# Minibinder designs against carbon monoxide dehydrogenase subunit G

The target is carbon monoxide dehydrogenase subunit G from Rhodobacterales.

Target sequence: MELTDEIRIAAPKHVVYAALQDPDVLRRCIPGCEELTKTDDNAYEAAIVLKIGPVKARFSGNVVLDTTGGPDAMSLSGQGNGGAAGHAKGGADVTLEEVDGETILRYEAKADIGGKLAQLGSRLIKGTATKLAGMFFKSFGEIVEEARAA

Starting binder, the first baseline: GFRERLFEALKRNFLNIRAGVVREESKNELYDLLEEAGVELEEQFELLVNMLEKIEKASDEIIEKLAEKIVEELENGNTDFEFIKEFFKNQ

This is the structural model for those sequences.
């Protein structure tokens, strides 16, 4: 599964790049995120809870960042485990370009989905992932823009 | 018509799930029909994930009853699949 998009954020590149590494910002942007804890330089553990009626499905995972290309580029890699529901492994490449004091963020994400989730088919999985990514970057842009304006 | 196509697509895809088989074209056909009926599939994602195990264990009779129940609910304008939880409690 592959996702690509381009987002314009009304903030300078260095502000956007720093926010991408801020666990408090990221926790607020990840739908269903209950925990996001920095475990090392550029390493994080996350807990995401999906509520399905009275039942909660917990997914846990880890993310490692590669910031050697900063502030122009960042790569992420990670994996998630939802037990019987399935697992995911993947990563993303992010590039930042500054134009007139604003940032154009481009990303390319790839993921391998396994377990029972794969039985839902690639169309639903990609559609859901696209929606979640959209929610993340909308929240991310708003938070960064609000912080800049303050 | 649409009712019969939806029923057969549901039944076919439930049988594929029980067999542990992914047929993308068959899955896409079902998703097209569900979206035509007004279902927002991504909103049902978590419910769909949770029912996979139950479908794997379902008899042919249960699969047909589930397909019929989904068709009936959609004809009545109910595009929220929450009713599936109650369906499996009664089986």
């Amino acid at each position: 599964m592959e996702l690509t998009d381009e987002i314009r954020i009304a903030a300078p590149k260095h502000v956007v790049y720093a926010a991408l590494q801020d666990p408090d910002v990221l926790r607020r942007c990840i739908p269903g995120c209950e925990e996001l804890t920095k475990t090392d330089d550029n390493a994080y553990e996350a807990a995401i809870v999906l509520k399905i009626g009275p039942v909660k499905a917990r997914f846990s995972g880890n993310v490692v960042l590669d910031t050697t290309g900063g502030p122009d580029a960042m790569s992420l890699s990670g994996q998630g485990n939802g037990g019987a529901a399935g697992h995911a492994k993947g990563g993303a490449d992010v590039t930042l370009e500054e134009v007139d004091g604003e940032t154009i963020l481009r990303y390319e994400a790839k993921a391998d989905i396994g377990g029972k989730l794969a039985q839902l088919g690639s169309r639903l999985i990609k559609g859901t992932a696209t929606k979640l990514a959209g929610m993340f970057f909308k929240s991310f842009g708003e938070i960064v823009e609000e912080a800049r304006a303050a | 018509g649409f009712r019969e196509r939806l029923f057969e697509a549901l039944k076919r895809n439930f049988l594929n799930i029980r067999a542990g088989v992914v047929r993308e074209e068959s899955k896409n056909e079902l998703y097209d029909l569900l979206e035509e009926a007004g279902v927002e599939l991504e909103e049902q994602f978590e419910l769909l994930v949770n029912m996979l195990e139950k479908i794997e264990k379902a008899s042919d009779e249960i699969i047909e009853k589930l397909a019929e129940k989904i068709v009936e609910e959609l004809e009545n304008g109910n595009t929220d699949f929450e009713f599936i939880k109650e369906f499996f409690k009664n089986q």

All structures and effects on binding described here are computed predictions, not laboratory measurements.

1. The first design has leucine in place of Ile17 and aspartate in place of Glu46. Ile17, in binder helix 1, grazes target Gln119, while Glu46, in helix 3, rests on target Leu50 and Ile52. The double substitution is predicted to be about neutral for affinity, and the baseline stays. Leu17 sits against Gln119, and Asp46 keeps only Ile52, still presenting an acid to a hydrophobic surface.

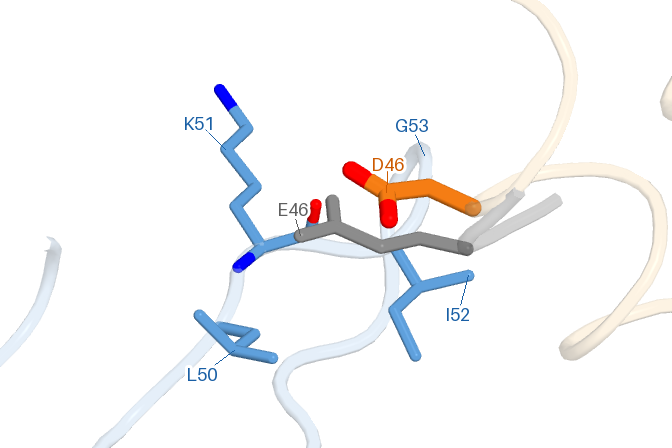
Aspartate in place of Glu46 near target Leu50 and Ile52, with the old side chain gray, the new one orange and target residues blue. These views use one predicted model apiece and draw its polar contacts as dashes; only those that persist from model to model count as bonds in the text.

2. Valine goes in place of Glu46, the binder acid lying against target strand residues Leu50 and Ile52. This mutation is a large improvement for predicted binding and enters the baseline. Val46 keeps those partners and adds target Lys51, Val55 and Lys56, while binder Phe45 trades target Leu124 for Leu50. This largely nonpolar patch probably accepts valine better than either acid because no charge has to be buried.

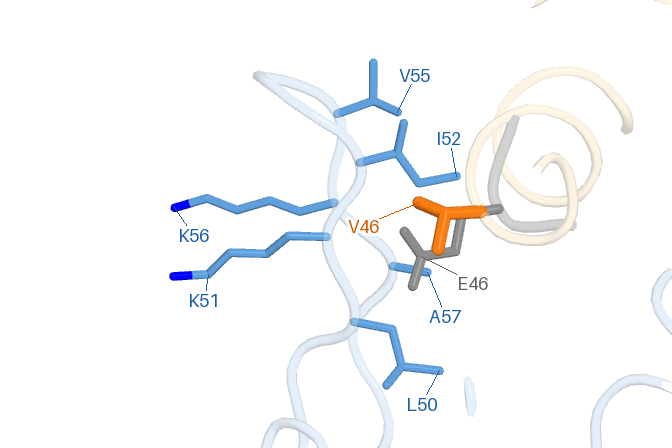
Valine in place of Glu46, with target Leu50, Ile52, Val55 and Lys56.

3. This design has methionine in place of Leu48, a helix 3 residue that only brushes target Leu120 and Leu124. With methionine installed, the binder is expected to be roughly equivalent, so leucine stays. Met48 makes the same marginal contacts, which may be why little changes.

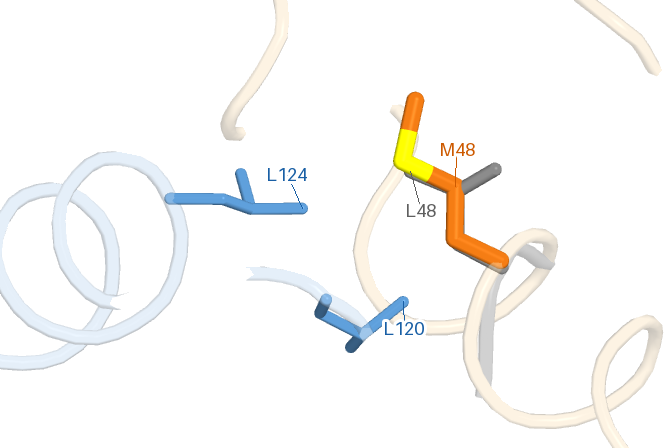
Methionine in place of Leu48, with target Leu120 and Leu124.

4. Tryptophan in place of Tyr31 comes with aspartate in place of Glu42. Tyr31, in helix 2, lies against target Leu120, Arg123 and Leu124 and hydrogen-bonds to the Leu120 backbone. Glu42, in helix 3, touches target Gly127 and Thr128. The variant shows greatly reduced predicted binding and is dropped. Trp31 keeps the tyrosine's contacts, while Asp42 switches to a salt bridge with target Lys131. Either the bulkier ring or the lost glutamate packing could be responsible.

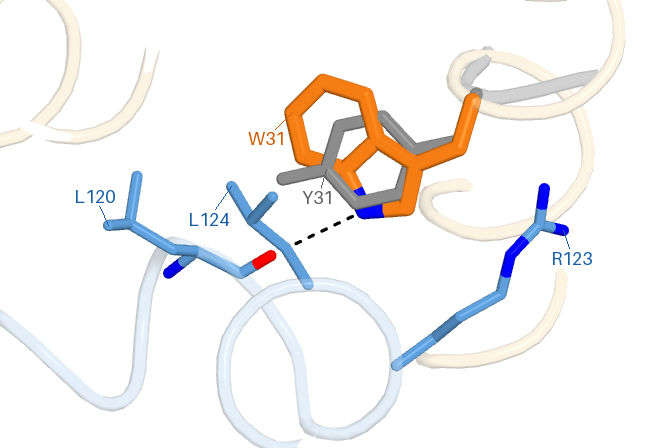
Tryptophan in place of Tyr31, with target Leu120, Arg123 and Leu124.

5. Leucine in place of Ile17 is paired with asparagine in place of Val22. Ile17 grazes target Gln119, and Val22, in a binder loop, sits against target Ala118 and Gln119. The substitutions sharply reduce predicted affinity, and neither is kept. The binder can no longer be placed reliably on the target. Leu17 appeared tolerable in design 1, so suspicion falls on Asn22.

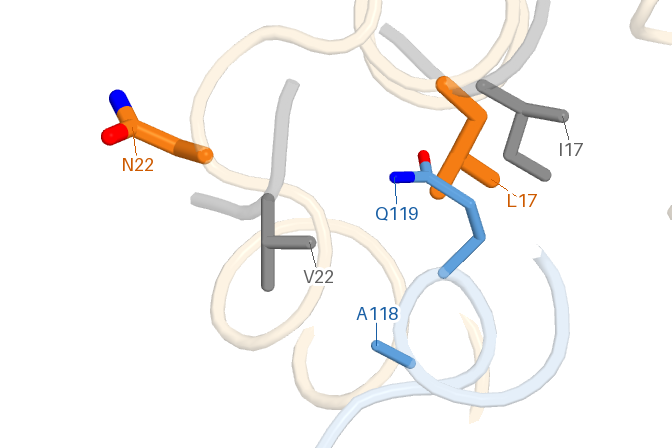
Asparagine in place of Val22 and leucine in place of Ile17, overlaid on the baseline pose by target Ala118 and Gln119.

6. Aspartate goes in place of Leu52, which reaches from helix 3 to target Lys116 and Leu120. Introduced into this binder, it is a major setback for predicted binding and is discarded. No dependable bound arrangement emerges. Although the lysine offers an opposite charge, a short acid probably cannot replace leucine's hydrophobic packing.

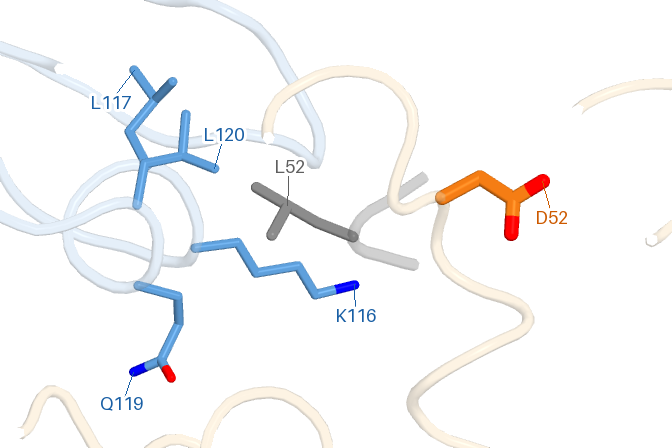
Aspartate in place of Leu52, overlaid on the baseline pose by target Lys116 and Leu120.

7. This design has aspartate in place of Asn28, a helix 2 residue whose backbone hydrogen-bonds to target Arg123. With aspartate installed, the binder is expected to bind about equally well, and the baseline stands. Asp28 only skims Arg123 and forms no salt bridge, so the added charge seems to go unused.

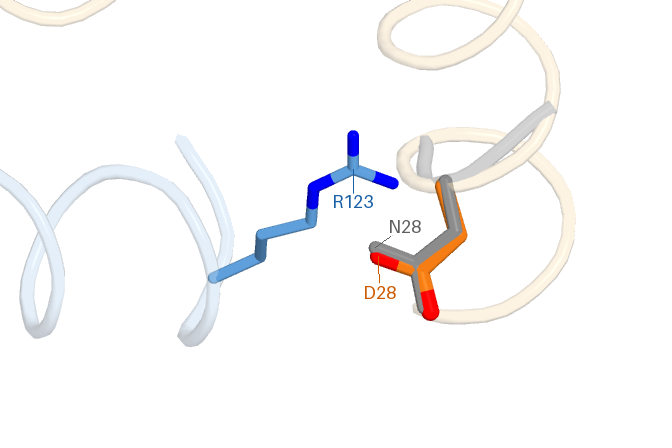
Aspartate in place of Asn28, with target Arg123.

8. Alanine in place of Ile17 accompanies valine in place of Tyr31. Ile17 lightly contacts target Gln119, while Tyr31 spans target Leu120, Arg123 and Leu124. The variant shows reduced predicted binding and is set aside. Ala17 settles against Gln119, but Val31 retains only Arg123, losing both leucines and the backbone hydrogen bond. The missing ring is a plausible cause, though neither mutation is tested alone.

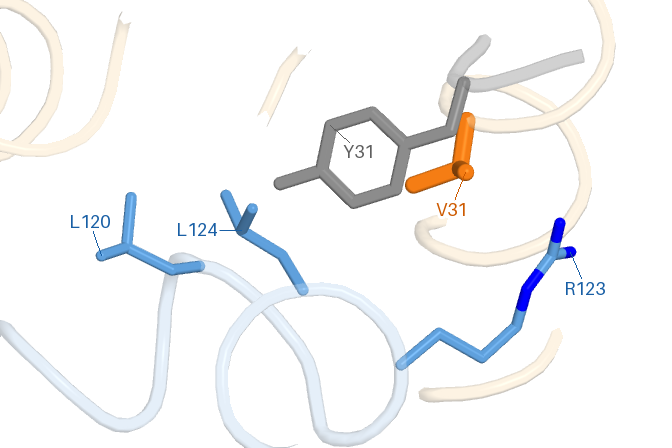
Valine in place of Tyr31, with target Leu120, Arg123 and Leu124.

9. Helix 3 receives glutamate in place of Val46 and aspartate in place of Asn50. Val46 covers the target's strand patch around Ile52, and Asn50 touches target Val55 and hydrogen-bonds to the backbone of target Lys56. The substitutions greatly reduce modelled affinity and are not kept. Glu46 holds only Ile52, and Asp50 loses the hydrogen bond. Reversing design 2 could account for the drop, leaving the share of Asp50 unknown.

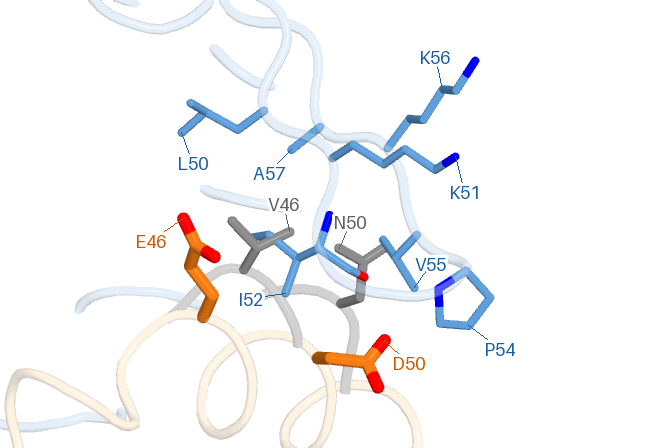
Glutamate in place of Val46 and aspartate in place of Asn50, with target Ile52, Val55 and Lys56.

10. Asparagine in place of Val22 is the only mutation here, at the loop contact with target Ala118 and Gln119. It is a severe setback for predicted binding, so valine stays. The model finds no trustworthy placement for the binder. This mutation suffices to explain design 5, and suggests that a polar amide cannot stand in for valine's nonpolar contact.

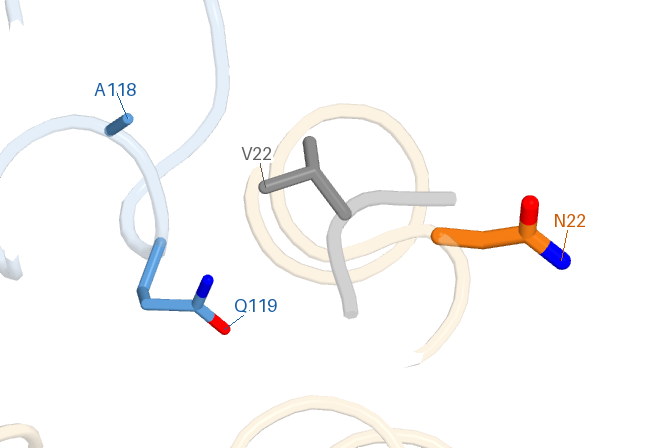
Asparagine in place of Val22, overlaid on the baseline pose by target Ala118 and Gln119.

11. Phenylalanine goes in place of Leu48, which scarcely reaches target Leu120 and Leu124. With phenylalanine installed, the design is predicted to be a superior binder and becomes the baseline. Phe48 rests against Leu124. Its broad, rigid ring probably fills space that leucine and the flexible methionine leave open.

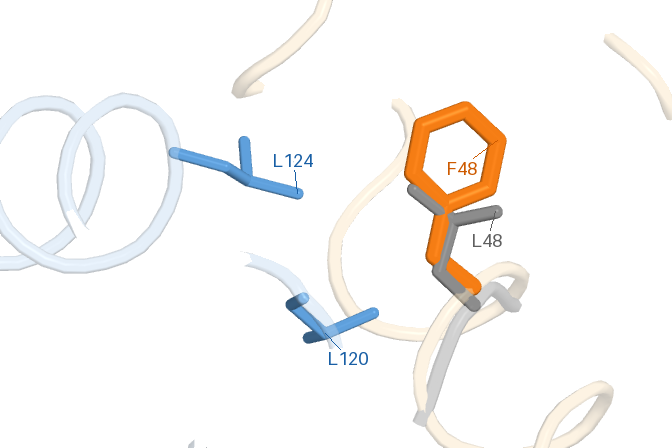
Phenylalanine in place of Leu48, with target Leu120 and Leu124.

12. This design has valine in place of Lys85, a helix 5 residue lying against Pro54 in a target loop. The variant shows improved predicted binding and is carried forward. Val85 only brushes target Val55, so the contacts do not explain the gain.

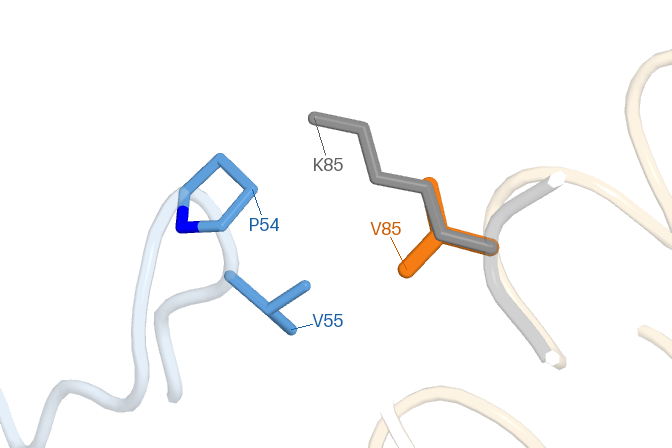
Valine in place of Lys85, with target Pro54 and Val55.

13. Arginine goes in place of Tyr31, which covers target Leu120, Arg123 and Leu124 and hydrogen-bonds to the Leu120 backbone. The substitution strongly reduces predicted affinity, and tyrosine is retained. The bound position becomes too uncertain to read contacts from. Arginine likely gives up the ring's packing while bringing a positive charge close to Arg123.

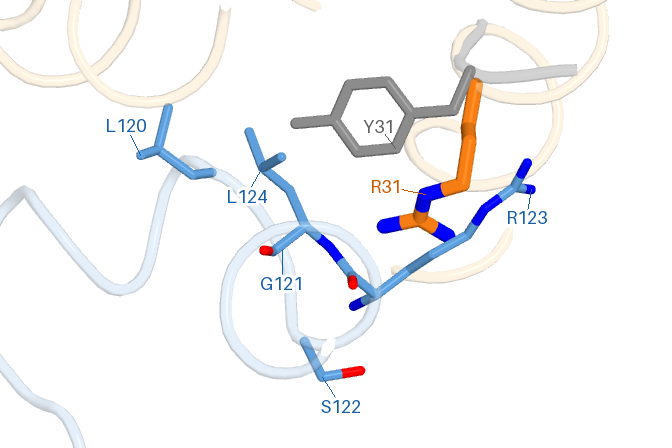
Arginine in place of Tyr31, overlaid on the baseline pose by target Leu120, Arg123 and Leu124.

14. Threonine in place of Asn16 comes with tyrosine in place of Leu47. Asn16, in helix 1, grazes target Gln119, and Leu47, in helix 3, sits on target Ile52 and Val55. Together they are an improvement for predicted binding, and both join the baseline. Thr16 has no consistent target contact, Tyr47 keeps the leucine's partners, and binder Glu82 and Val85 now meet target Pro54. The ring may cover the strand patch better, but the two mutations' effects cannot be separated.

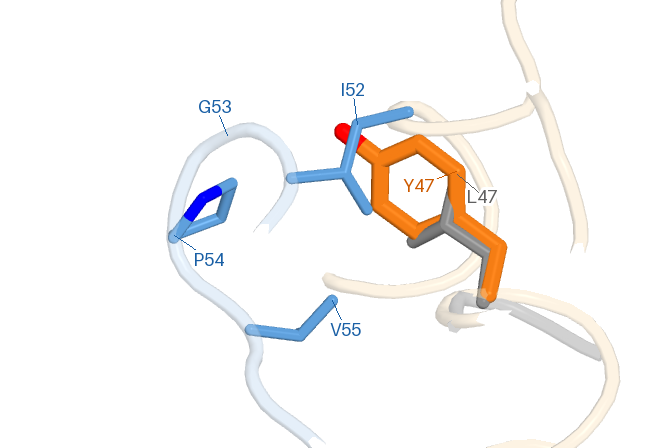
Tyrosine in place of Leu47, with target Ile52, Pro54 and Val55.

15. Lysine goes in place of Glu82, which leans on target Pro54 from helix 5. With lysine installed, the design is expected to be a comparable binder, leaving the baseline unchanged. Lys82 keeps the proline contact, which suggests that it depends on the side chain's carbons more than its charge.

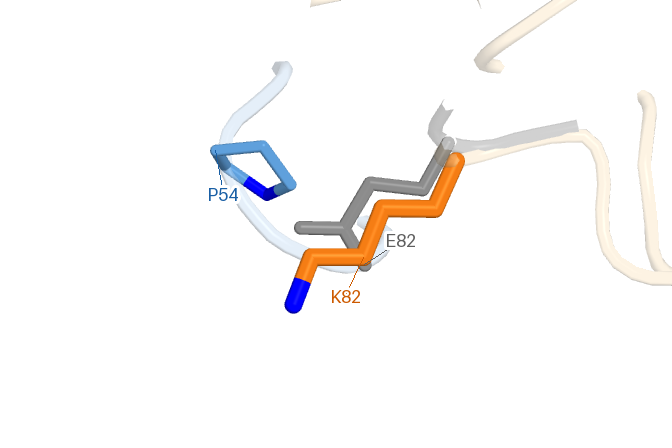
Lysine in place of Glu82, with target Pro54.

16. Helix 3 takes tryptophan in place of Glu43 and valine in place of Phe45. Glu43 forms a salt bridge with target Lys131, and Phe45 nestles among target Leu50, Leu117, Leu120, Leu124 and Thr128. The variant shows much weaker predicted binding and is dropped. Trp43 touches Lys131 without pairing its charge, and Val45 reaches only Leu124 and Thr128. An underfilled pocket and the lost salt bridge may both contribute.

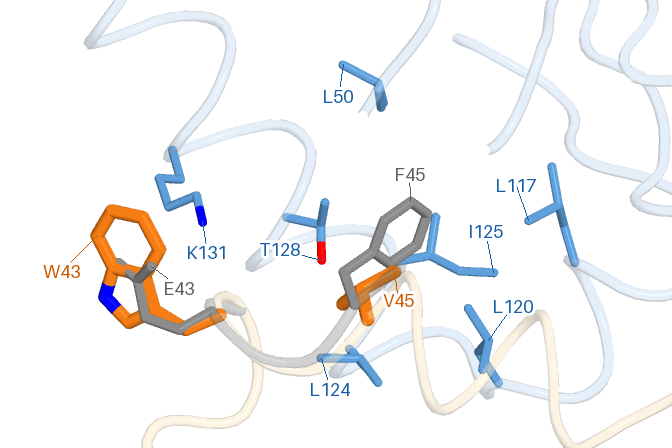
Valine in place of Phe45 and tryptophan in place of Glu43, with target Leu50, Leu117, Leu120, Leu124 and Lys131.

The best overall is design 14, which carries Thr16, Val46, Tyr47, Phe48 and Val85. It is predicted to bind far better than the start, with a confidently modelled interface.

Final sequence: GFRERLFEALKRNFLTIRAGVVREESKNELYDLLEEAGVELEEQFVYFVNMLEKIEKASDEIIEKLAEKIVEELENGNTDFEFIVEFFKNQ

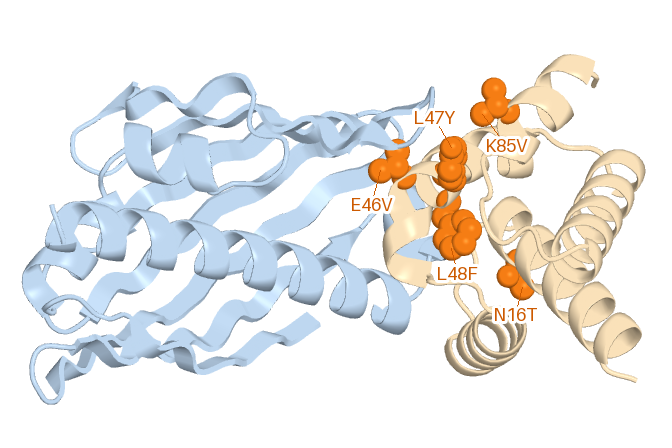
The final complex, with the target pale blue, the binder pale orange and side chains that differ from the start as orange spheres.

The predictions favor a binder that covers two hydrophobic areas of the target. The helical surface around target Leu117, Leu120 and Leu124 takes aromatic rings at binder positions 31, 45 and 48 and leucine at 52, with Tyr31 also hydrogen-bonding to the target backbone. The strand patch of target Leu50, Ile52 and Val55 takes a compact nonpolar residue at binder position 46, the source of the largest gain, and accommodates tyrosine at 47. Valine is preferred over asparagine at binder position 22 and over lysine at 85.

Around this core, the favored design pairs its acids with target bases: Asp32 and Glu35 with Arg123, Glu43 with Lys131, and Glu56 with Lys116. The predictions argue against acids at binder positions 46 and 52, a polar amide at 22 and arginine at 31. Less conclusively, since those mutations come in pairs, they also discourage shrinking the rings at 31 and 45.